# Designing a nanobody against glucokinase regulatory protein

The target was glucokinase regulatory protein from Enterobacterales, possibly a single domain of it.

Target sequence: MYSNLRVDVQADNSHWAERQIAIVMAATDCTRSEAKAALASCHQHCRTAILMLLSGLDAWHARELLTKHHDHLRLALREAQRSAVTPAQ

Starting nanobody, numbered sequentially rather than by an antibody scheme: EVQLVESGGGVVQPGGSLRLSCAASGSISGIAQMAWYRQAPGKQRELVALIFRNGSTNSADSVKGRFTISRVNAKDTVYLQMNSLRPEDTALYYCYMAKVSYGPRYEYWGQGTLVTVSS

The predicted pose of the binder on its target:
């Protein structure tokens, strides 16, 4: 009977994981497989996954850039755009 | 390997319009962003307009209200509609695409299409 709390906690965890995938897919228009791969690479941090999928930065650089901009995704995206490298040669 | 092919450049009078197209020669999985850059003789290459995979756009201040970037999701194709063209828009226009990175960064550049605005 009182396993309801444990079931609710596990259901909340599963719902949380599916919600993260849905948020990433909605923000980036990516496939479910892409959303899962990005989330896995950044320890399930939604904004980092979104930045990776929109900017092309890897997880470490995306996380660093978000931290620099206090998790403001729009500002981080703007800087990622400015950092696009043009070949020196 | 995948190549980007631009088209639509040419010679046009001031005030005229052109539409640039760029398509990938094959399927590119996981494109994060597409863009147009331009480079005039003796100047640095500059971003003209960028479109993210979710449809959000950003454009250089010098072209806002005149140039519109768009993409066709199913075709890995990006367009630049250029209206009210000015002589200072004369440049070689490059298509750019970047993939999502899980390690090495993959960026693709086209060879460029020339736009000349002169009377």
């Amino acid at each position: 009977m009182y396993s309801n709390l444990r079931v609710d906690v596990q259901a909340d965890n599963s719902h949380w994981a599916e919600r993260q995938i849905a948020i990433v897919m909605a923000a980036t228009d990516c496939t479910r497989s892409e959303a899962k791969a990005a989330l896995a690479s950044c320890h399930q941090h939604c904004r980092t996954a979104i930045l990776m999928l929109l900017s092309g930065l890897d997880a470490w650089h995306a996380r660093e850039l978000l931290t620099k901009h206090h998790d403001h995704l729009r500002l981080a995206l703007r800087e990622a755009q400015r950092s696009a490298v043009t070949p020196a040669q | 390997e995948v190549q980007l092919v631009e088209s639509g450049g040419g010679v046009v009078q001031p005030g005229g319009s052109l539409r640039l197209s760029c398509a990938a020669s094959g399927s590119i999985s996981g494109i994060a962003q597409m863009a147009w850059y331009r480079q005039a003789p003796g100047k640095q290459r500059e971003l003209v307009a960028l479109i993210f995979r979710n449809g959000s756009t950003n454009s250089a201040d010098s072209v806002k209200g005149r140039f519109t970037i768009s993409r066709v999701n199913a075709k890995d194709t990006v367009y630049l509609q250029m209206n009210s063209l000015r002589p200072e828009d004369t440049a070689l226009y490059y298509c750019y695409m970047a993939k999502v990175s899980y390690g090495p960064r993959y960026e693709y550049w086209g060879q460029g299409t020339l736009v000349t605005v002169s009377s």

All structures and effects on binding described here were predicted by computer, and none was measured.

Step 1. The mutation Ser56Gly removed a small polar side chain from the nanobody's CDR2, where the serine had no steady contact with the target. Predicted binding was improved. The glycine made no steady contact either, so the interface offered no direct explanation. Glycine can adopt backbone angles that other residues find costly, and it may have eased the loop's fit. Gly56 was carried forward in the new best design so far.

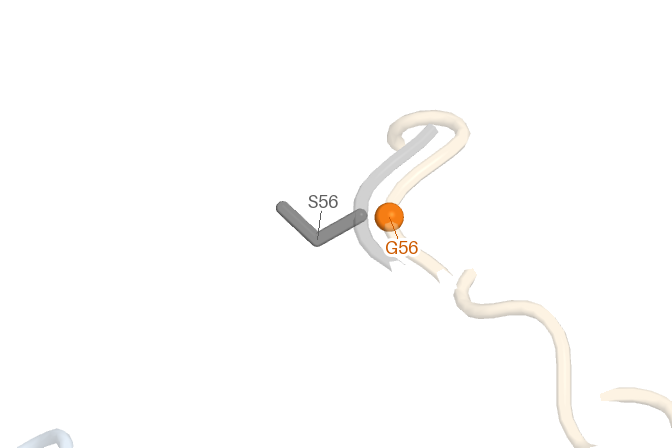
Ser56Gly is shown with no target residue near enough to draw; in the close-ups, old side chains are gray, new ones orange and target residues blue. Here and below, any dashes link polar atoms that lie close in one sampled model; the description keeps to bonds found in a majority of the models.

Step 2. Arg53Ser in CDR2 was combined with Tyr102Lys and Gly103Glu in CDR3. Arg53 had formed a salt bridge with the target's Glu34 and packed against its Thr28, Cys30, Leu53 and Leu54. Tyr102 had rested on the target's Ala37, Ala38, Ser41 and Met52, while Gly103 had only grazed its Asp58. The variant ranked far lower and was dropped. It could not be placed on the target with confidence. Losing the salt bridge, putting a charge on a largely nonpolar patch and bringing an acid near Asp58 were all plausible costs, but this step could not separate them.

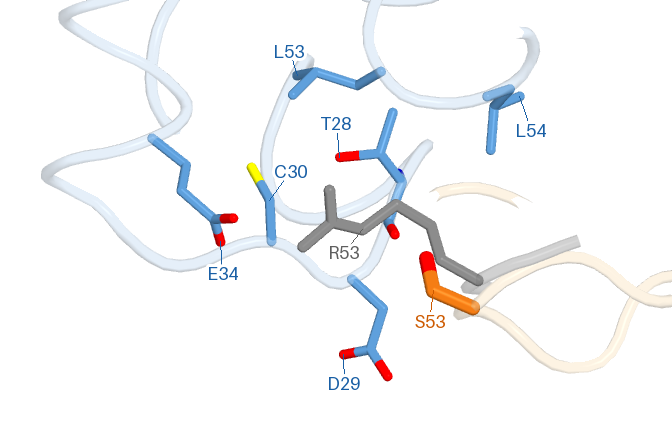
Arg53Ser is overlaid on the earlier pose, beside the target's Thr28, Cys30, Glu34, Leu53 and Leu54.

Step 3. Glu107Gln neutralized a CDR3 side chain while keeping nearly the same shape. The glutamate had no lasting contact with the target. Predicted binding was sharply reduced, and Glu107 stayed. No reliable binding arrangement emerged, and the contacts did not explain why. The charge may have helped to organize the nanobody's own loop.

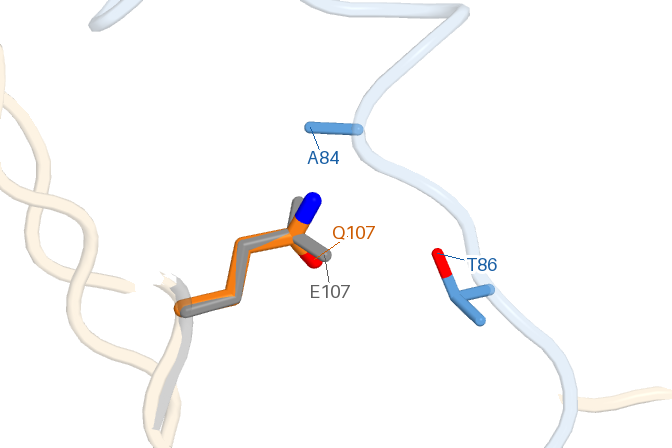
Glu107Gln is overlaid on the earlier pose, with the target's Ala84 and Thr86.

Step 4. Tyr102Trp enlarged the CDR3 aromatic ring that lay against the target's Ala37, Ala38, Ser41 and Met52. This design ranked far below the best design so far and was set aside. Its position on the target was too uncertain for contacts to be read. Tryptophan is generally well suited to alanine and methionine surfaces, so the difficulty may have been fitting the wider ring with the rest of the nanobody as it stood.

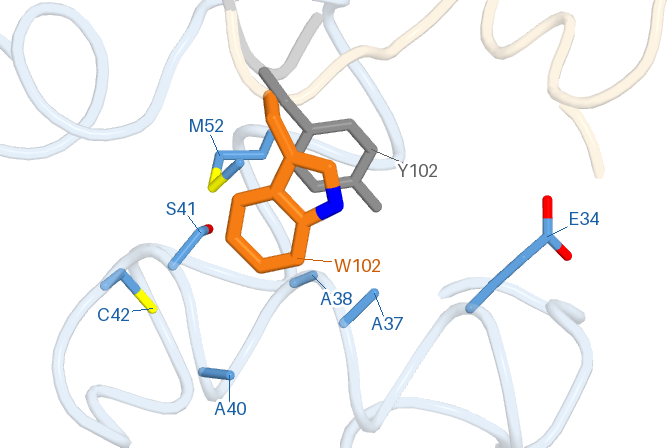
Tyr102Trp is overlaid on the earlier pose, near the target's Ala37, Ala38, Ser41 and Met52.

Step 5. Arg105Gln put a shorter, neutral side chain in CDR3, where arginine had hydrogen-bonded to the backbone of the target's Ser55. The result was a large reduction in predicted binding, so the mutation was not kept. The variant had no dependable pose. Glutamine can also donate hydrogen bonds, but it may have lacked the reach to replace one that this arrangement relied on.

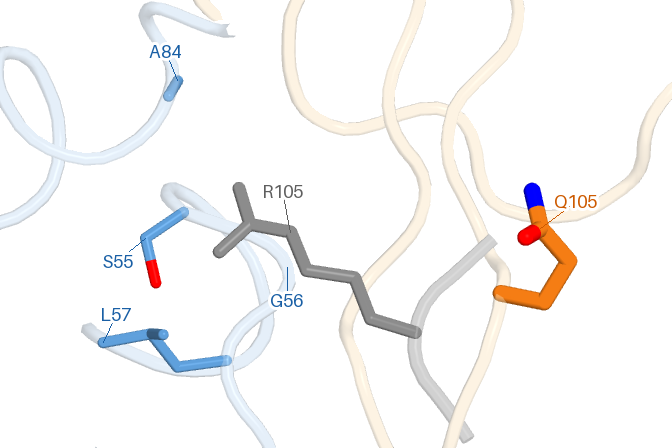
Arg105Gln is overlaid on the earlier pose, alongside the target's Ser55, Gly56 and Leu57.

Step 6. Gln33Ala cut a CDR1 side chain back to a methyl group. The glutamine had also hydrogen-bonded to the backbone of the target's Ser55. The design ranked much lower, and Gln33 was retained. No convincing complex was predicted. An alanine side chain cannot form a hydrogen bond, and together with step 5 this suggested that the arrangement depended on polar links to the backbone at Ser55.

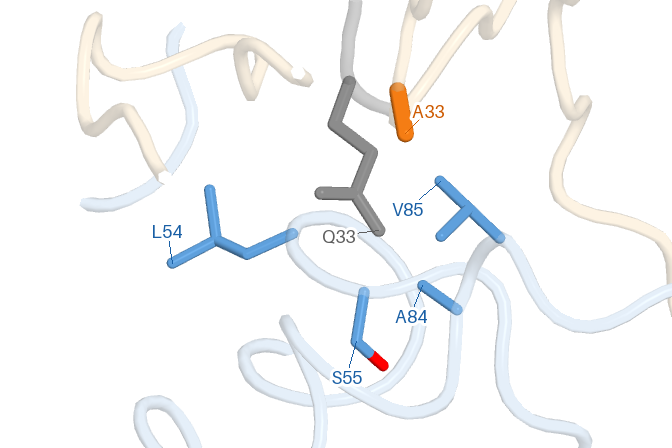
Gln33Ala is shown with the target's Leu54, Ser55, Ala84 and Val85.

Step 7. Phe52Leu in CDR2 was introduced together with Tyr102Trp and Arg105Gln. Phe52 had packed against the target's Leu54 and Leu77, Tyr102 had covered the patch around Ala37, and Arg105 had bonded to the Ser55 backbone. Predicted binding was improved, and all three mutations joined Gly56 in the best design so far. The nanobody had shifted on the target. Leu52 now lay against the target's Ser55 and Gln81, Trp102 packed on its Ala37, Ala38, Met52 and Leu53, and Gln105 had no steady partner. In CDR1, Ser29 and the backbone of Gly30 gained hydrogen bonds to the target's Glu34, while framework Tyr37 met its Pro87. In exchange, the nanobody's Ala32 lost its packing on the target's Leu54, and Arg53 lost its packing on Thr28 and Leu53. Two of these mutations had each ranked far lower alone, so their effects depended on context. The smaller leucine may have allowed a pose that accommodated them, although Phe52Leu was never tried by itself.

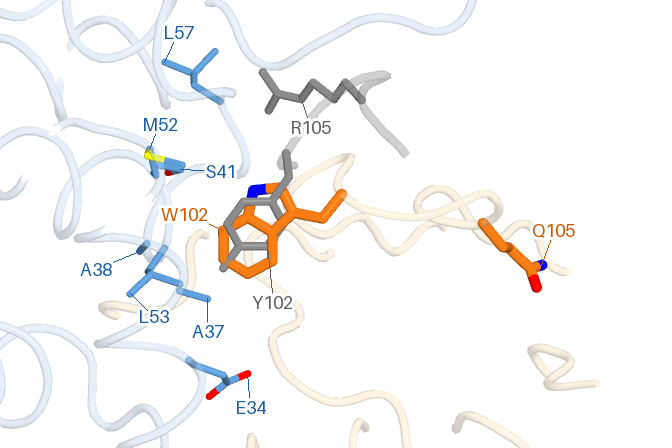
Tyr102Trp and Arg105Gln are shown with target residues including Ala37, Ala38, Met52, Leu53 and Leu57.

Step 8. Ala32Leu added nonpolar bulk in CDR1, where the alanine's methyl group sat against the target's Ser55. Predicted binding was greatly reduced, and the alanine stayed. The variant found no well-defined place on the target. Extra bulk helps when there is a cavity to fill, and here there was probably room for little more than a methyl group.

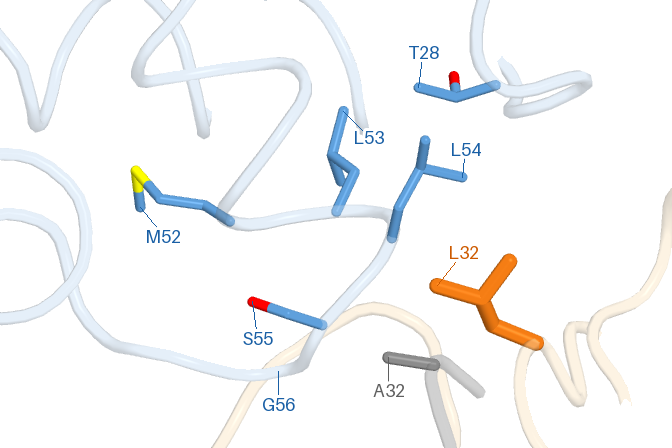
Ala32Leu is shown beside the target's Thr28 and the stretch from Met52 to Gly56.

Step 9. Ser101His placed an imidazole ring in CDR3, where the serine had lightly brushed the target's Gly56 and Asp58. The variant ranked lower and was not carried forward. The histidine made no steady contact, and the nanobody's Tyr37 and Trp109 both lost their packing on the target's Pro87. The larger side chain may have nudged the loop or tilted the nanobody, costing contacts elsewhere while adding none of its own.

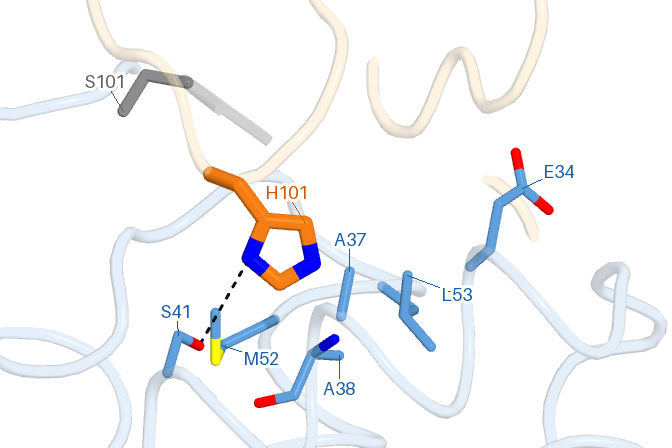
Ser101His is shown with the earlier binder overlaid on the new pose, and with target residues including Glu34, Ala37, Ser41 and Met52.

Step 10. Gly30Ser added a side chain at the CDR1 position whose backbone hydrogen-bonded to the target's Glu34. A large reduction in predicted binding followed, and Gly30 was kept. No trustworthy pose was obtained. Serine has the same backbone bonding groups, so the likelier problem was that its side chain crowded the approach to Glu34 or disfavored a loop shape open to glycine.

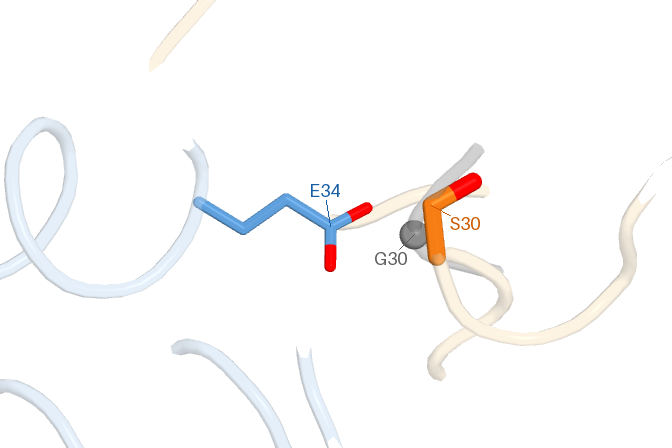
Gly30Ser is shown next to the target's Glu34.

Step 11. Asn54Thr exchanged one small polar residue for another in CDR2, where the asparagine packed against the target's Leu54. The design ranked far lower and was discarded. Its placement was uncertain, leaving no contacts to compare. Threonine branches close to the backbone and tolerates some turn shapes much less well than asparagine, so it may have distorted the loop next to Arg53.

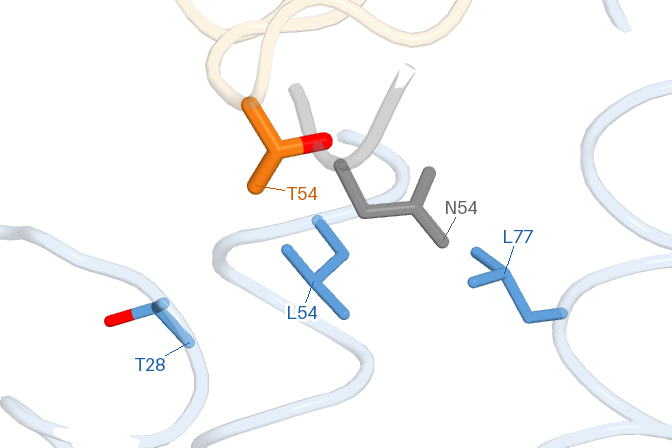
Asn54Thr is shown with the target's Thr28, Leu54 and Leu77.

Step 12. Leu50Pro altered the base of CDR2, where the leucine packed against the target's Gln81 and Ala84. Predicted binding was reduced, so Leu50 remained. The proline still touched Ala84 but no longer reached Gln81, and the nanobody's Asn58 lost its hydrogen bond to the Gln81 backbone. Proline is shorter and lacks a backbone NH, so it probably both thinned the packing and disturbed the strand leading into the loop.

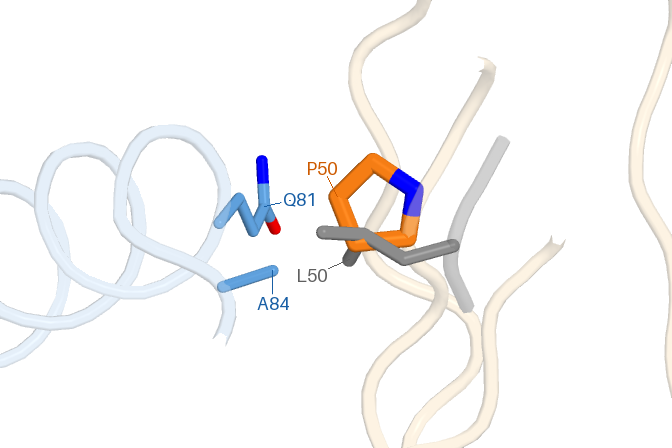
Leu50Pro is shown against the target's Gln81 and Ala84.

Step 13. Leu52Phe restored the original CDR2 residue while leaving Trp102 and Gln105 in place. The leucine had packed against the target's Ser55 and Gln81. This variant ranked far below the best design so far, which kept Leu52. No pose could be assigned with confidence. The comparison isolated one part of step 7 and showed that the predicted gain did not survive with phenylalanine here, perhaps because the ring was too large for the shifted arrangement.

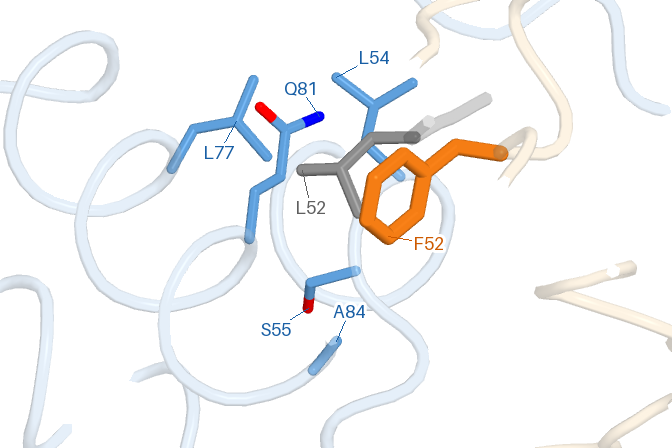
Leu52Phe is shown among the target's Leu54, Ser55, Leu77, Gln81 and Ala84.

Step 14. Leu52Thr put a smaller, more polar residue at the same contact with the target's Ser55 and Gln81. Predicted binding was strongly reduced, and the leucine again stayed. The modelled complex was unreliable. Being smaller than phenylalanine was evidently not enough, and the position seemed to need leucine's intermediate reach and nonpolar surface.

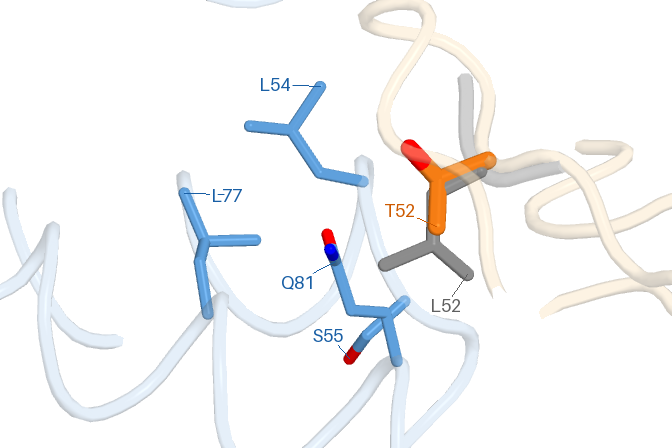
Leu52Thr is overlaid on the earlier pose, near the target's Leu54, Ser55, Leu77 and Gln81.

Step 15. Gly30Ile, Arg53Met and Glu107Lys changed all three CDRs at once. The Gly30 backbone had hydrogen-bonded to the target's Glu34. Arg53 had formed a salt bridge with that same glutamate, packed against the target's Cys30 and Leu54, and hydrogen-bonded to the backbones of Thr28 and Leu54. Glu107 had no steady contact. The combination ranked much lower, and none of it was kept. It gave no credible pose. Methionine could not supply the salt bridge, but steps 3 and 10 had shown that positions 107 and 30 were sensitive on their own, so the loss could not be assigned to any one mutation.

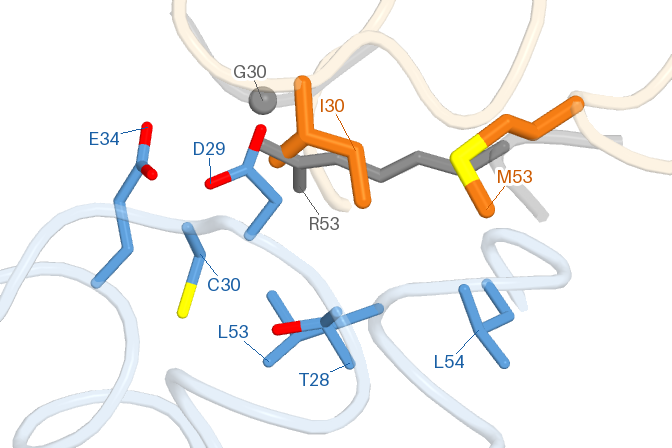
Arg53Met and Gly30Ile are shown with the target's Thr28, Cys30, Glu34, Leu53 and Leu54.

Step 16. Pro104Leu replaced a rigid CDR3 residue that had no steady contact with the target. Predicted binding was improved, and Leu104 was carried forward. The leucine itself only skimmed the target's Asp58. However, the backbone of neighboring Gly103 gained hydrogen bonds to the target's Ser41 and the backbone of its Ala59. Trp102 traded packing on the target's Ala38 for Ala40, and the nanobody's Trp109 lost contact with Pro87. The benefit probably came from releasing proline's constraint on the backbone, which let the loop settle differently.

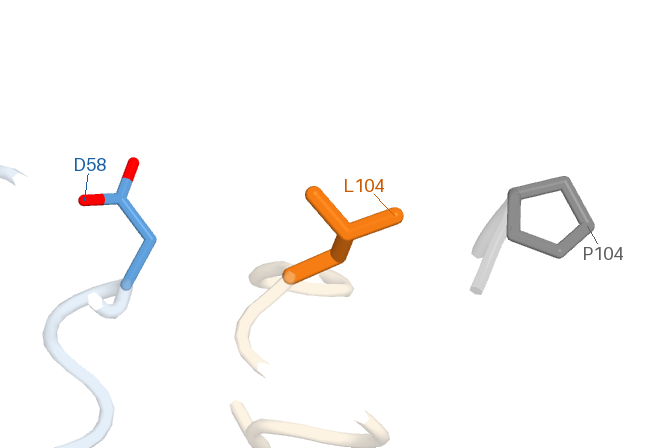
Pro104Leu is shown near the target's Asp58, with the earlier binder overlaid on the new pose.

The design from step 16 was the best overall, carrying Phe52Leu, Ser56Gly, Tyr102Trp, Pro104Leu and Arg105Gln. It ranked far higher than the starting nanobody, although its predicted interface was only moderately confident.

Final sequence: EVQLVESGGGVVQPGGSLRLSCAASGSISGIAQMAWYRQAPGKQRELVALILRNGGTNSADSVKGRFTISRVNAKDTVYLQMNSLRPEDTALYYCYMAKVSWGLQYEYWGQGTLVTVSS

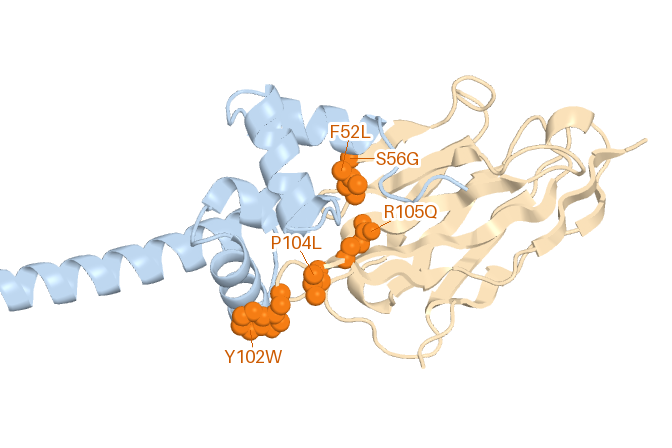
The whole final complex is shown with the target in pale blue, the nanobody in pale orange and the side chains that differ from the start as orange spheres.

Against this target, the predictions favored a binder that surrounded Glu34 with polar partners: Ser29, the backbone of Gly30 and the positive charge of Arg53, although Arg53 was never mutated alone. Against the target's Leu54 and Ser55, they favored the compact Asn54 and Ala32. At the target's Gln81, they favored medium-sized nonpolar side chains, Leu50 and Leu52, backed by hydrogen bonds from Asn58 and the Thr57 backbone.

In CDR3, the favored design laid an aromatic ring, Trp102, on the target's Ala37 and Ala40, with Val100 against its Met52 and Gly56. A proline-free loop brought the Gly103 backbone to the target's Ser41 and Ala59. Gln105 ended up bonded to the target's Gly56 backbone, and Glu107 packed on its Pro87.

The predictions argued against added bulk at nanobody positions 30, 32 and 101, proline at 50, and threonine at 52 or 54. They also disfavored removing the charge of Glu107 or the amide of Gln33, both tested singly only before the pose shifted. Trp102 and Gln105 were favored only together with Leu52, so the three are best treated as a set.